# Reading a nanobody interface on a YlxR family protein, one swap at a time

The target is a YlxR family protein from the bacterium Arthrobacter, and the sequence used here may be only one domain of it. The binder is a nanobody, a single antibody domain that grips mainly with three loops, CDR1, CDR2 and CDR3. Residues are numbered sequentially along each chain.

Target: MRTCVGCRKRDDQAVLLRLVRDNPDGSNAVVIDDRRRLSGRGAWLHPTPACLEQALKRGAFNRAFRGQVDSREVEDRLHTLKEASLRSHPKETVPPESGSEN

Starting nanobody: DVQLQESGGGLVQAGGSLRLSCAASGSISRFYMMGWWRQAPGKEREFVARILNNGNTLLADSVKGRFTISIDSAENTLALQMNRLKPEDTAVYYCFAYGDGQYWGQGTQVTVSS

The two are predicted to dock like this:
């Protein structure tokens, strides 16, 4: 179990994005470790635009990686989903279903 | 509202194969991640596999080499191919998706007999 840095809720790390500061040339870039192969400190984020927006608002990446970091890769990945969602339908929250913890 | 519906579960002998499908009521291009959880009686739910919209996959260690996860965009379905099934694979299998929100299916029973 890991905590999403956006919404602060715990979830299984397998369904969270693992974000790492893996920059051998000294850059401040945060990258997405889709295959769980990168070494280093990880931060965890639900793969949703809402959790990304919360993390940015709170400065959560800078806090998690103990310094100012560049989150453009994460923003670009989830910004594409946000653009597709905005074209499709007005958003609604998922209906409550039995067996979910809320 | 997004609806996810699993199919393809059933009873199979050990060593056999099953293919699970998950149909979505909307376009699956709206999801960043889709995948499968399972839960056996008396156990906590267990991650099985997930696939990202860029094709990257992650499988639990217990199923690597036996299970394959895929998306058929033309059919608008998620699939889980389960080979070399073992009795410990017996569980209810749940489809899940992450996009604007979090979505889960109702589950399909998979039973593997010795």
């Amino acid at each position: 179990m890991r905590t999403c840095v956006g919404c602060r809720k715990r979830d299984d790390q397998a369904v969270l994005l693992r974000l790492v500061r893996d920059n051998p040339d000294g850059s401040n870039a945060v990258v997405i470790d889709d295959r769980r192969r990168l070494s280093g400190r990880g931060a965890w984020l639900h793969p949703t635009p809402a959790c990304l927006e919360q993390a940015l608002k709170r400065g959560a990446f800078n806090r998690a990686f103990r310094g100012q970091v560049d989150s453009r890769e994460v923003e670009d990945r989830l910004h594409t989903l946000k653009e597709a969602s905005l074209r499709s339908h007005p958003k609604e929250t998922v209906p409550p279903e039995s067996g979910s913890e809320n | 509202d997004v609806q996810l519906q699993e199919s393809g579960g059933g009873l199979v002998q050990a060593g056999g194969s099953l293919r699970l499908s998950c149909a979505a009521s909307g376009s699956i291009s709206r999801f960043y991640m889709m995948g499968w959880w399972r839960q056996a009686p008396g156990k906590e739910r267990e991650f099985v596999a997930r696939i990202l919209n860029n094709g990257n996959t992650l499988l639990a260690d217990s199923v690597k080499g036996r299970f394959t996860i895929s998306i058929d965009s033309a059919e608008n379905t998620l699939a889980l191919q389960m080979n070399r099934l073992k009795p410990e694979d017996t569980a209810v299998y749940y489809c899940f998706a992450y996009g604007d929100g979090q979505y889960w299916g109702q589950g399909t029973q998979v039973t593997v007999s010795s």

The site on the target mixes two kinds of surface. One is largely greasy, built from Ala14, Val15, Pro47 and Leu81. The other is charged, with the acids Asp11, Asp12 and Asp34 close to the bases Arg35, Arg36 and Arg77. In the starting model, CDR1 and CDR3 of the nanobody lie mostly over the greasy part, while CDR2 reaches Asp34.

Every structure and every outcome below was computed, not measured, and the predictions may be mistaken. Each trial altered the template, meaning the best design so far, and a new design became the template only if it was predicted to bind better.

1. Trial 1 paired two swaps, Tyr32 to Glu in CDR1 and Arg50 to Tyr in CDR2. The double variant was far less likely to bind, by the model, so the template stayed. Tyr32 had lain against the target's Pro47, Arg77, Leu78 and Leu81, and Arg50 had hydrogen-bonded to the backbone of the target's Asp34. With both changed, the model found no arrangement it could trust. Glu probably suits the greasy part of this pocket poorly, being charged and lacking an aromatic ring, but the trial can't separate the two swaps.

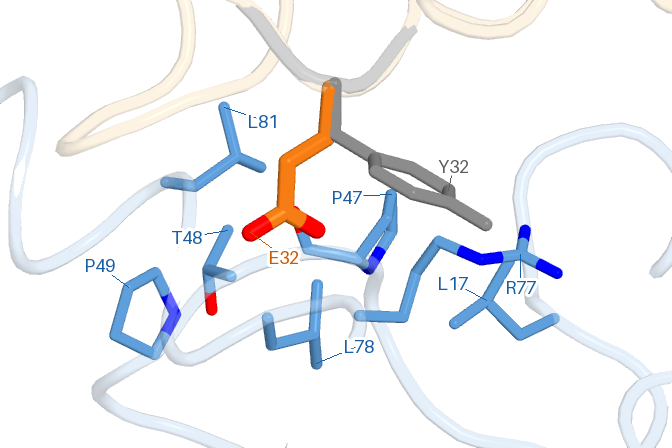
The nanobody's Tyr32 to Glu swap laid onto the template's pose, with the old side chain in gray, the new one in orange, and target residues including Pro47, Arg77, Leu78 and Leu81 in blue. Here and below, any dashes link polar atoms that lie close in one sampled model; a bond that most other predictions lack is treated as absent in the text.

2. Trial 2 made three swaps: Ser29 to Trp in CDR1, and Asn54 to Phe and Leu58 to Ser in CDR2. Computed binding went down, and the template was kept. Ser29 had only grazed the target's Leu81, but Asn54 had hydrogen-bonded to Asp34 and Leu58 had rested on Ala14. The variant had no reliable pose. Phe can't replace the side-chain hydrogen bond of Asn, which may be part of the loss, though any of the three swaps could have contributed.

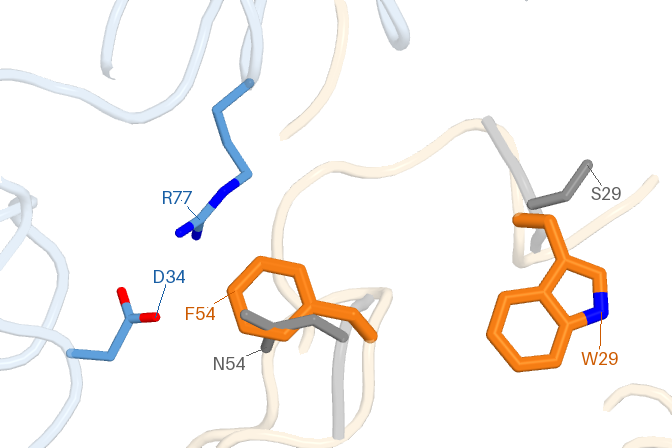
The nanobody's Asn54 to Phe and Ser29 to Trp swaps laid onto the template's pose, with the target's Asp34 and Arg77.

3. Trial 3 tested a single swap in CDR2, Arg50 to Asp. By the model, the variant was less likely to bind, and the template held. Arg50 had reached the backbone of the target's Asp34 with a hydrogen bond, despite sitting close to the like-charged Arg36. Once it was Asp, the interface could no longer be placed with confidence. A likely reason is that the swap trades a positive charge for a negative one right beside the acidic Asp34.

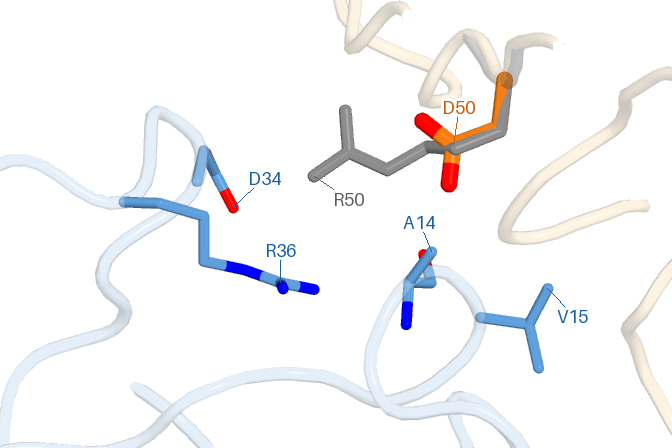
The nanobody's Arg50 to Asp swap laid onto the template's pose, with the target's Ala14, Val15, Asp34 and Arg36.

4. Trial 4 put a negative charge into CDR3 with Gly101 to Asp. Computed binding was essentially unchanged, so the template was not replaced. Gly101 had made only slight contact with the target's Thr48, and Asp101 did the same. A side chain that gains no real contact would be expected to matter little.

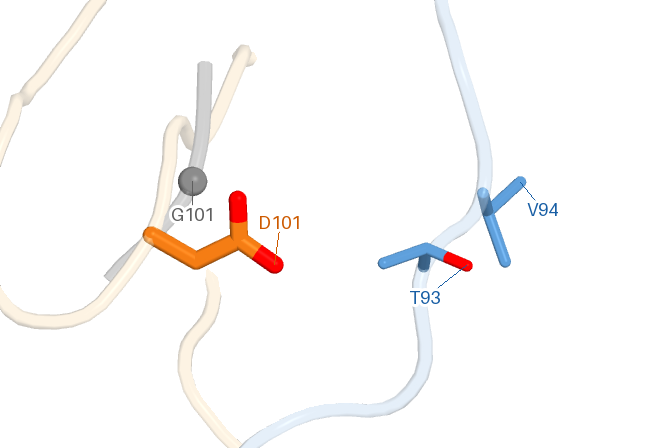
The nanobody's Gly101 to Asp swap, with the target's Thr93 and Val94.

5. Trial 5 tried the opposite charge at the same place, Gly101 to Arg. Again the model saw no real difference, and the template carried on. Even this much longer side chain did no more than brush Thr48. With Asp and Arg giving the same result, position 101 seems to lie at the margin of the interface, where charge of either sign counts for little.

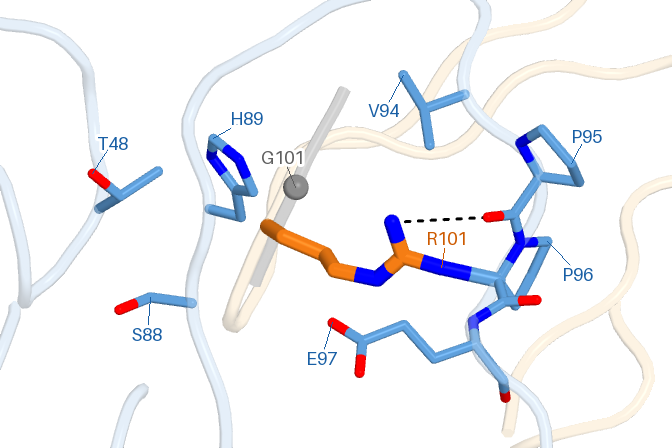
The nanobody's Gly101 to Arg swap, with target residues including Thr48, His89, Val94 and Glu97.

6. Trial 6 combined Phe31 to Tyr in CDR1 with Asp100 to Val in CDR3. This design was more likely to bind, by the model, and it became the template with both swaps. Residue 31 grazed the target's Leu81 before and after. Asp100 gave up a hydrogen bond to Ser85, while Val100 settled against His89. Elsewhere, Tyr94 now met Pro96, the backbone of Gln102 formed hydrogen bonds to Glu92 and Thr93, and Tyr98 lost its contact with Val15. The new CDR3 contacts may outweigh the lost ones, but the two swaps were never tested apart.

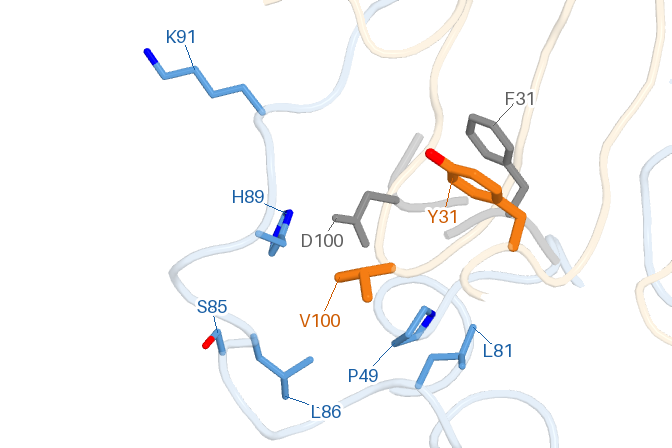
The nanobody's Asp100 to Val and Phe31 to Tyr swaps, with target residues including Leu81, Ser85 and His89.

7. Trial 7 changed Tyr31 to Leu in CDR1, Leu58 to Gln in CDR2 and Val100 to Trp in CDR3. Computed binding dropped sharply, leaving the template in place. Before the swaps, Tyr31 touched Leu81 lightly, Leu58 sat on Ala14 and Val100 lay against His89. Afterward no dependable pose remained. One possible factor is Gln58, which puts a polar group where a greasy side chain had met Ala14, but the trial doesn't show which swap did the harm.

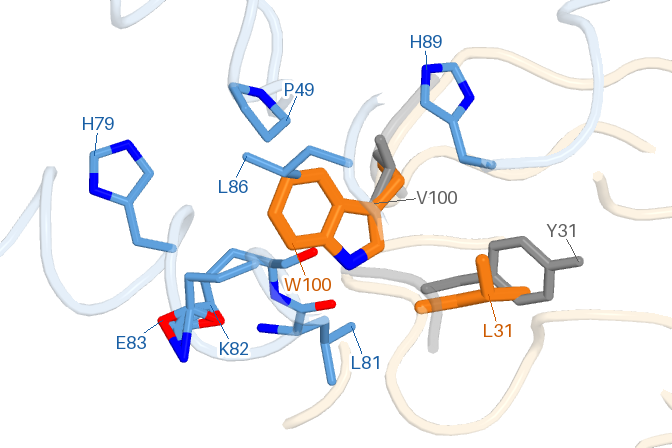
The nanobody's Val100 to Trp and Tyr31 to Leu swaps laid onto the template's pose, with target residues including Leu81, Leu86 and His89.

8. Trial 8 made one swap in CDR1, Met33 to Ser. The variant was far less likely to bind, by the model, and the template survived. Met33 had nestled against the target's Val15 and Pro47, and with Ser there the model lost its confident pose. Since nothing else changed, the fall belongs to this position. Ser is shorter and more polar, so it probably leaves that greasy surface poorly covered.

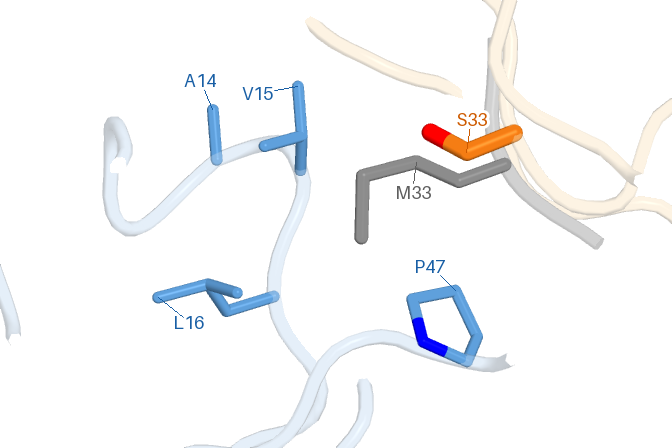
The nanobody's Met33 to Ser swap, with the target's Ala14, Val15, Leu16 and Pro47.

9. Trial 9 replaced Tyr103, near the end of CDR3, with Arg. Computed binding went up, and the Arg103 design became the template. This is surprising from the contacts at the site itself: Tyr103 had hydrogen-bonded to the backbone of the target's Pro90 and lain against Pro90 and Glu92, whereas Arg103 held nothing steadily. The whole pose shifted, however. Trp37 now hydrogen-bonded to Asp12, Asn56 to Asp34, and Leu58 moved from Ala14 to Arg36, while Phe47 lost Val15. The benefit may come from this resettling rather than from Arg103 touching the target.

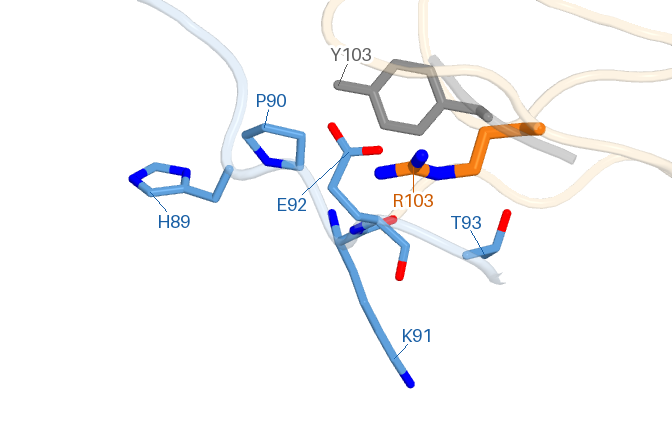
The nanobody's Tyr103 to Arg swap, with the target's His89, Pro90, Lys91, Glu92 and Thr93.

10. Trial 10 made three swaps in CDR3: Tyr98 to Ile, Val100 to Leu and Arg103 to Tyr. By the model, the result was less likely to bind, and the template remained. Tyr98 had spanned Val15, His46, Pro47 and Thr48 on the target, but Ile98 kept only Val15 and Pro47. Leu100 made just light contacts, Tyr103 none that lasted, and Trp37 exchanged its hydrogen bond to Asp12 for simple packing. Ile is smaller than Tyr and has no ring, which may explain the reduced coverage, though the swaps came as a set.

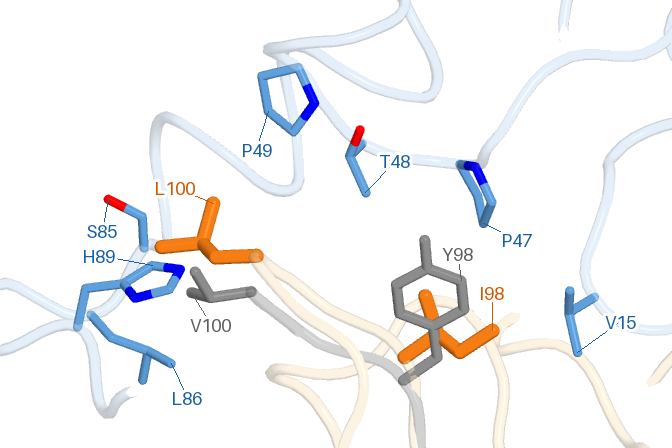
The nanobody's Tyr98 to Ile and Val100 to Leu swaps, with target residues including Val15, Pro47, Thr48 and Ser85.

11. Trial 11 joined Met33 to Ala in CDR1 with Val100 to Leu in CDR3. Computed binding fell a long way, and the template stood. In the shifted pose Met33 rested on Val15, while Val100 only skimmed Ser85 and Glu92. The variant had no trustworthy pose. Ala is greasy but short, so it probably can't fill the space Met does; Leu100 may also have played a part.

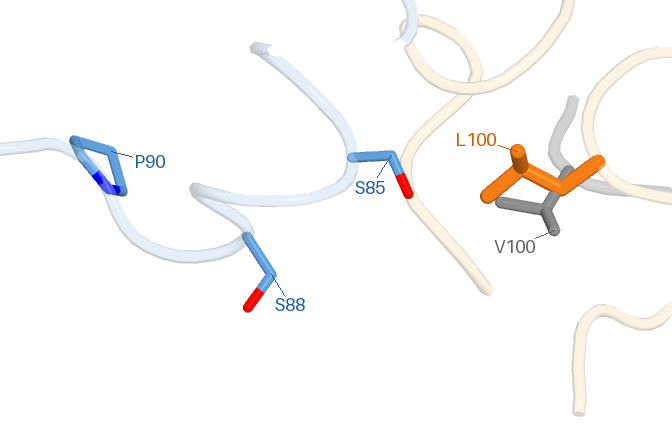
The nanobody's Val100 to Leu swap, with the target's Ser85, Ser88 and Pro90.

12. Trial 12 combined Arg30 to Val in CDR1 with Tyr98 to Ile and Arg103 to Tyr in CDR3. The model rated it less likely to bind, so the template didn't change. Val30 gained faint contacts with Leu81, Ala84 and Ser85, and Tyr103 leaned on Glu92. Against that, Ile98 kept only Pro47 of Tyr98's four partners, and Trp37 again lost its hydrogen bond to Asp12. The thinner coverage at position 98 is a plausible cause, but not an isolated one.

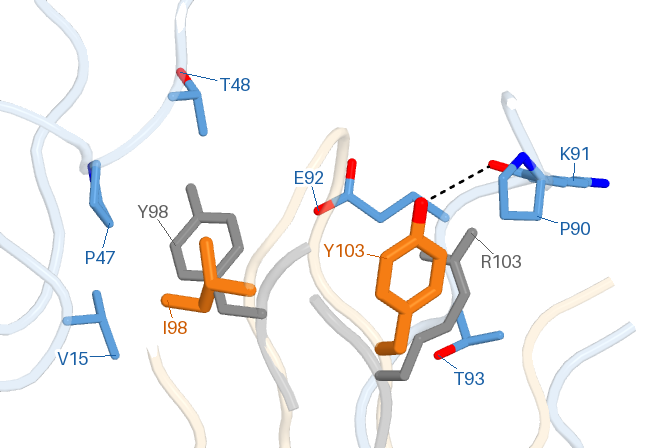
The nanobody's Tyr98 to Ile and Arg103 to Tyr swaps, with target residues including Val15, Pro47, Thr48 and Glu92.

13. Trial 13 brought together Arg50 to Tyr and Leu58 to Thr in CDR2, and Val100 to Ile in CDR3. Computed binding went down heavily, and the template was retained. Arg50 had still been bonded to the backbone of Asp34, Leu58 had rested on Arg36, and Val100 had made only light contact. None of this could be placed confidently afterward. Losing the positive charge beside Asp34 is a reasonable suspect, with the other two swaps not ruled out.

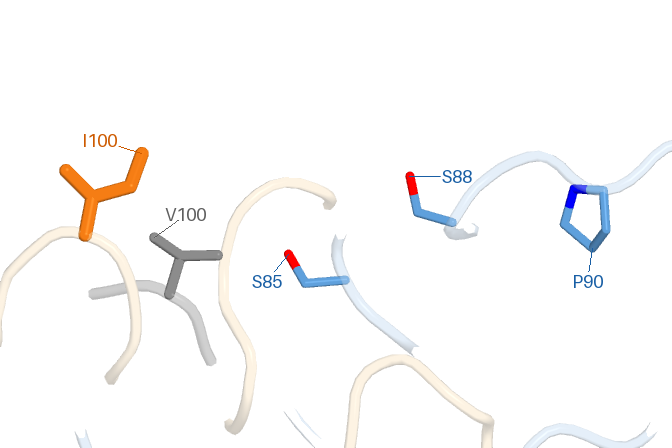
The nanobody's Val100 to Ile swap, with the target's Ser85, Ser88 and Pro90.

14. Trial 14 changed Arg30 to Ser in CDR1, and Gly99 to Tyr and Arg103 to Tyr in CDR3. The new design was more likely to bind, by the model, and became the template with all three swaps. Ser30 only grazed Leu81, and neither Tyr99 nor Tyr103 held the target steadily. The pose shifted again, but the contacts at the changed positions don't explain the gain, and the three swaps can't be told apart.

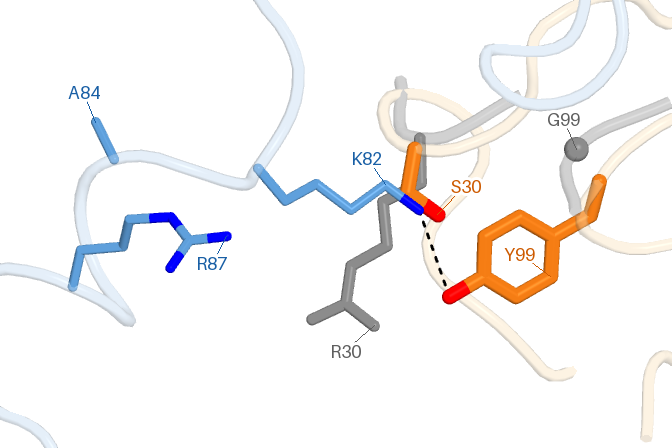
The nanobody's Arg30 to Ser and Gly99 to Tyr swaps, with the target's Lys82, Ala84 and Arg87.

15. Trial 15 paired Arg50 to Ala in CDR2 with Tyr98 to Phe in CDR3. This variant was much less likely to bind, by the model, and the template was unchanged. Arg50 had kept its bond to the backbone of Asp34, and Tyr98 its contacts with Val15, His46, Pro47 and Thr48. The model could no longer settle on a pose. Phe keeps the ring of Tyr, while Ala removes both the charge and the reach of Arg, so position 50 may be the larger problem, though that remains a guess.

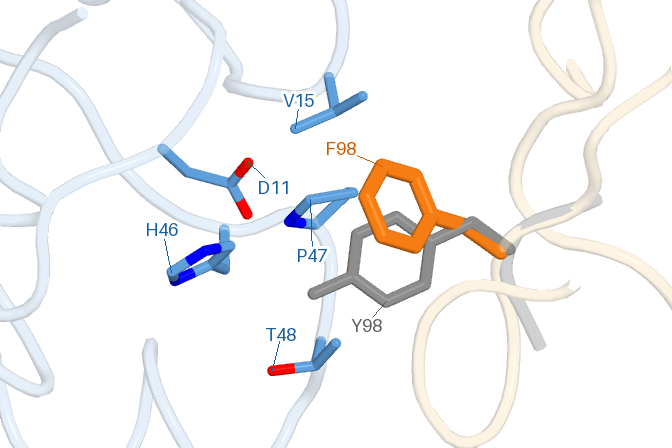
The nanobody's Tyr98 to Phe swap laid onto the template's pose, with the target's Asp11, Val15, His46, Pro47 and Thr48.

16. Trial 16 swapped Tyr32 to Val in CDR1, and Leu52 to Phe and Leu58 to Ile in CDR2. Computed binding sank far below that of the template, which was kept. Tyr32 had covered Pro47, Thr48 and Leu81, Leu52 had lain on Asp34, and Leu58 on Arg36. No confident interface was left. Val is greasy but much smaller than Tyr and has no ring, so it may have left the pocket underfilled, with the CDR2 swaps as possible partners in the loss.

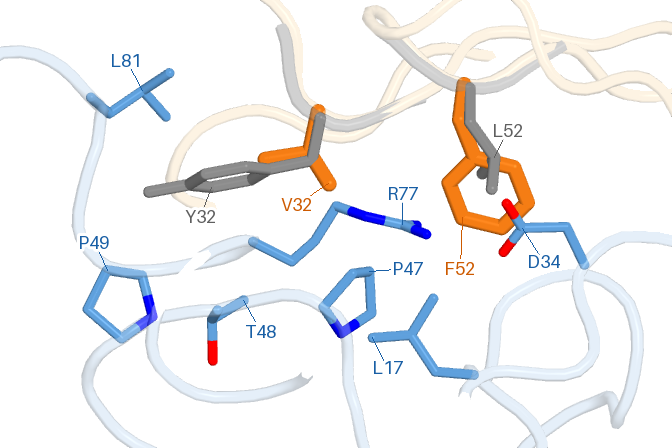
The nanobody's Tyr32 to Val and Leu52 to Phe swaps laid onto the template's pose, with target residues including Asp34, Pro47, Thr48 and Leu81.

The best design overall was the one from trial 14. It differs from the start by Arg30 to Ser, Phe31 to Tyr, Gly99 to Tyr and Asp100 to Val, with position 103 back to its original Tyr. Its computed binding is far better than the starting design's, and its interface is predicted with confidence.

Final nanobody: DVQLQESGGGLVQAGGSLRLSCAASGSISSYYMMGWWRQAPGKEREFVARILNNGNTLLADSVKGRFTISIDSAENTLALQMNRLKPEDTAVYYCFAYYVGQYWGQGTQVTVSS

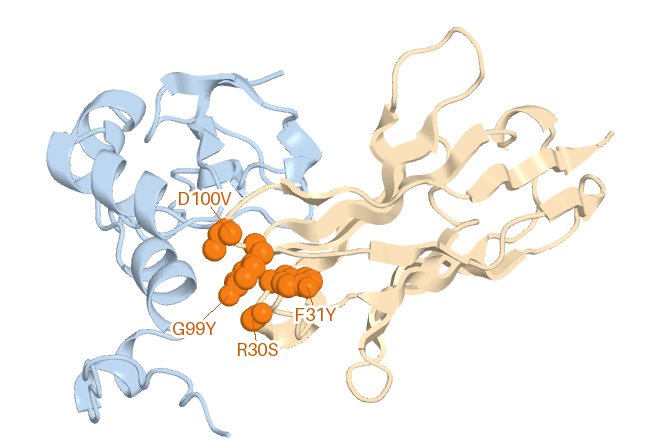
The whole final complex, with the target in pale blue, the nanobody in pale orange, and the side chains that differ from the start as orange spheres.

What does this target want from a binder? Over the greasy surface around Val15, Pro47 and Leu81, the predictions favor large side chains. Met33 has the clearest support: Ser alone was costly, and Ala failed in company. Tyr32 and Tyr98 look best left as broad aromatic residues, although their replacements were always tested alongside other swaps.

Around Asp34, the predictions favor a positive side chain at position 50. Asp there did harm by itself, and Tyr and Ala appeared only in losing combinations. Asn54 and Asn56 add hydrogen bonds to Asp34, but 54 was changed only within a group and 56 never. Leu58 is worth keeping greasy, with some doubt, since Ser, Gln, Thr and Ile all lost as part of sets.

The edges are more forgiving. Position 101 accepted either charge without effect. Val100 belonged to a winning pair, while Trp, Leu and Ile there appeared only in losing sets. Position 103 did well as Arg in one setting and as Tyr in another, so its effect seems to depend on its surroundings. The predictions advise against small or polar replacements at Met33 and against giving up the positive charge at Arg50, and they suggest exploring the rim of CDR3 and the start of CDR1 instead.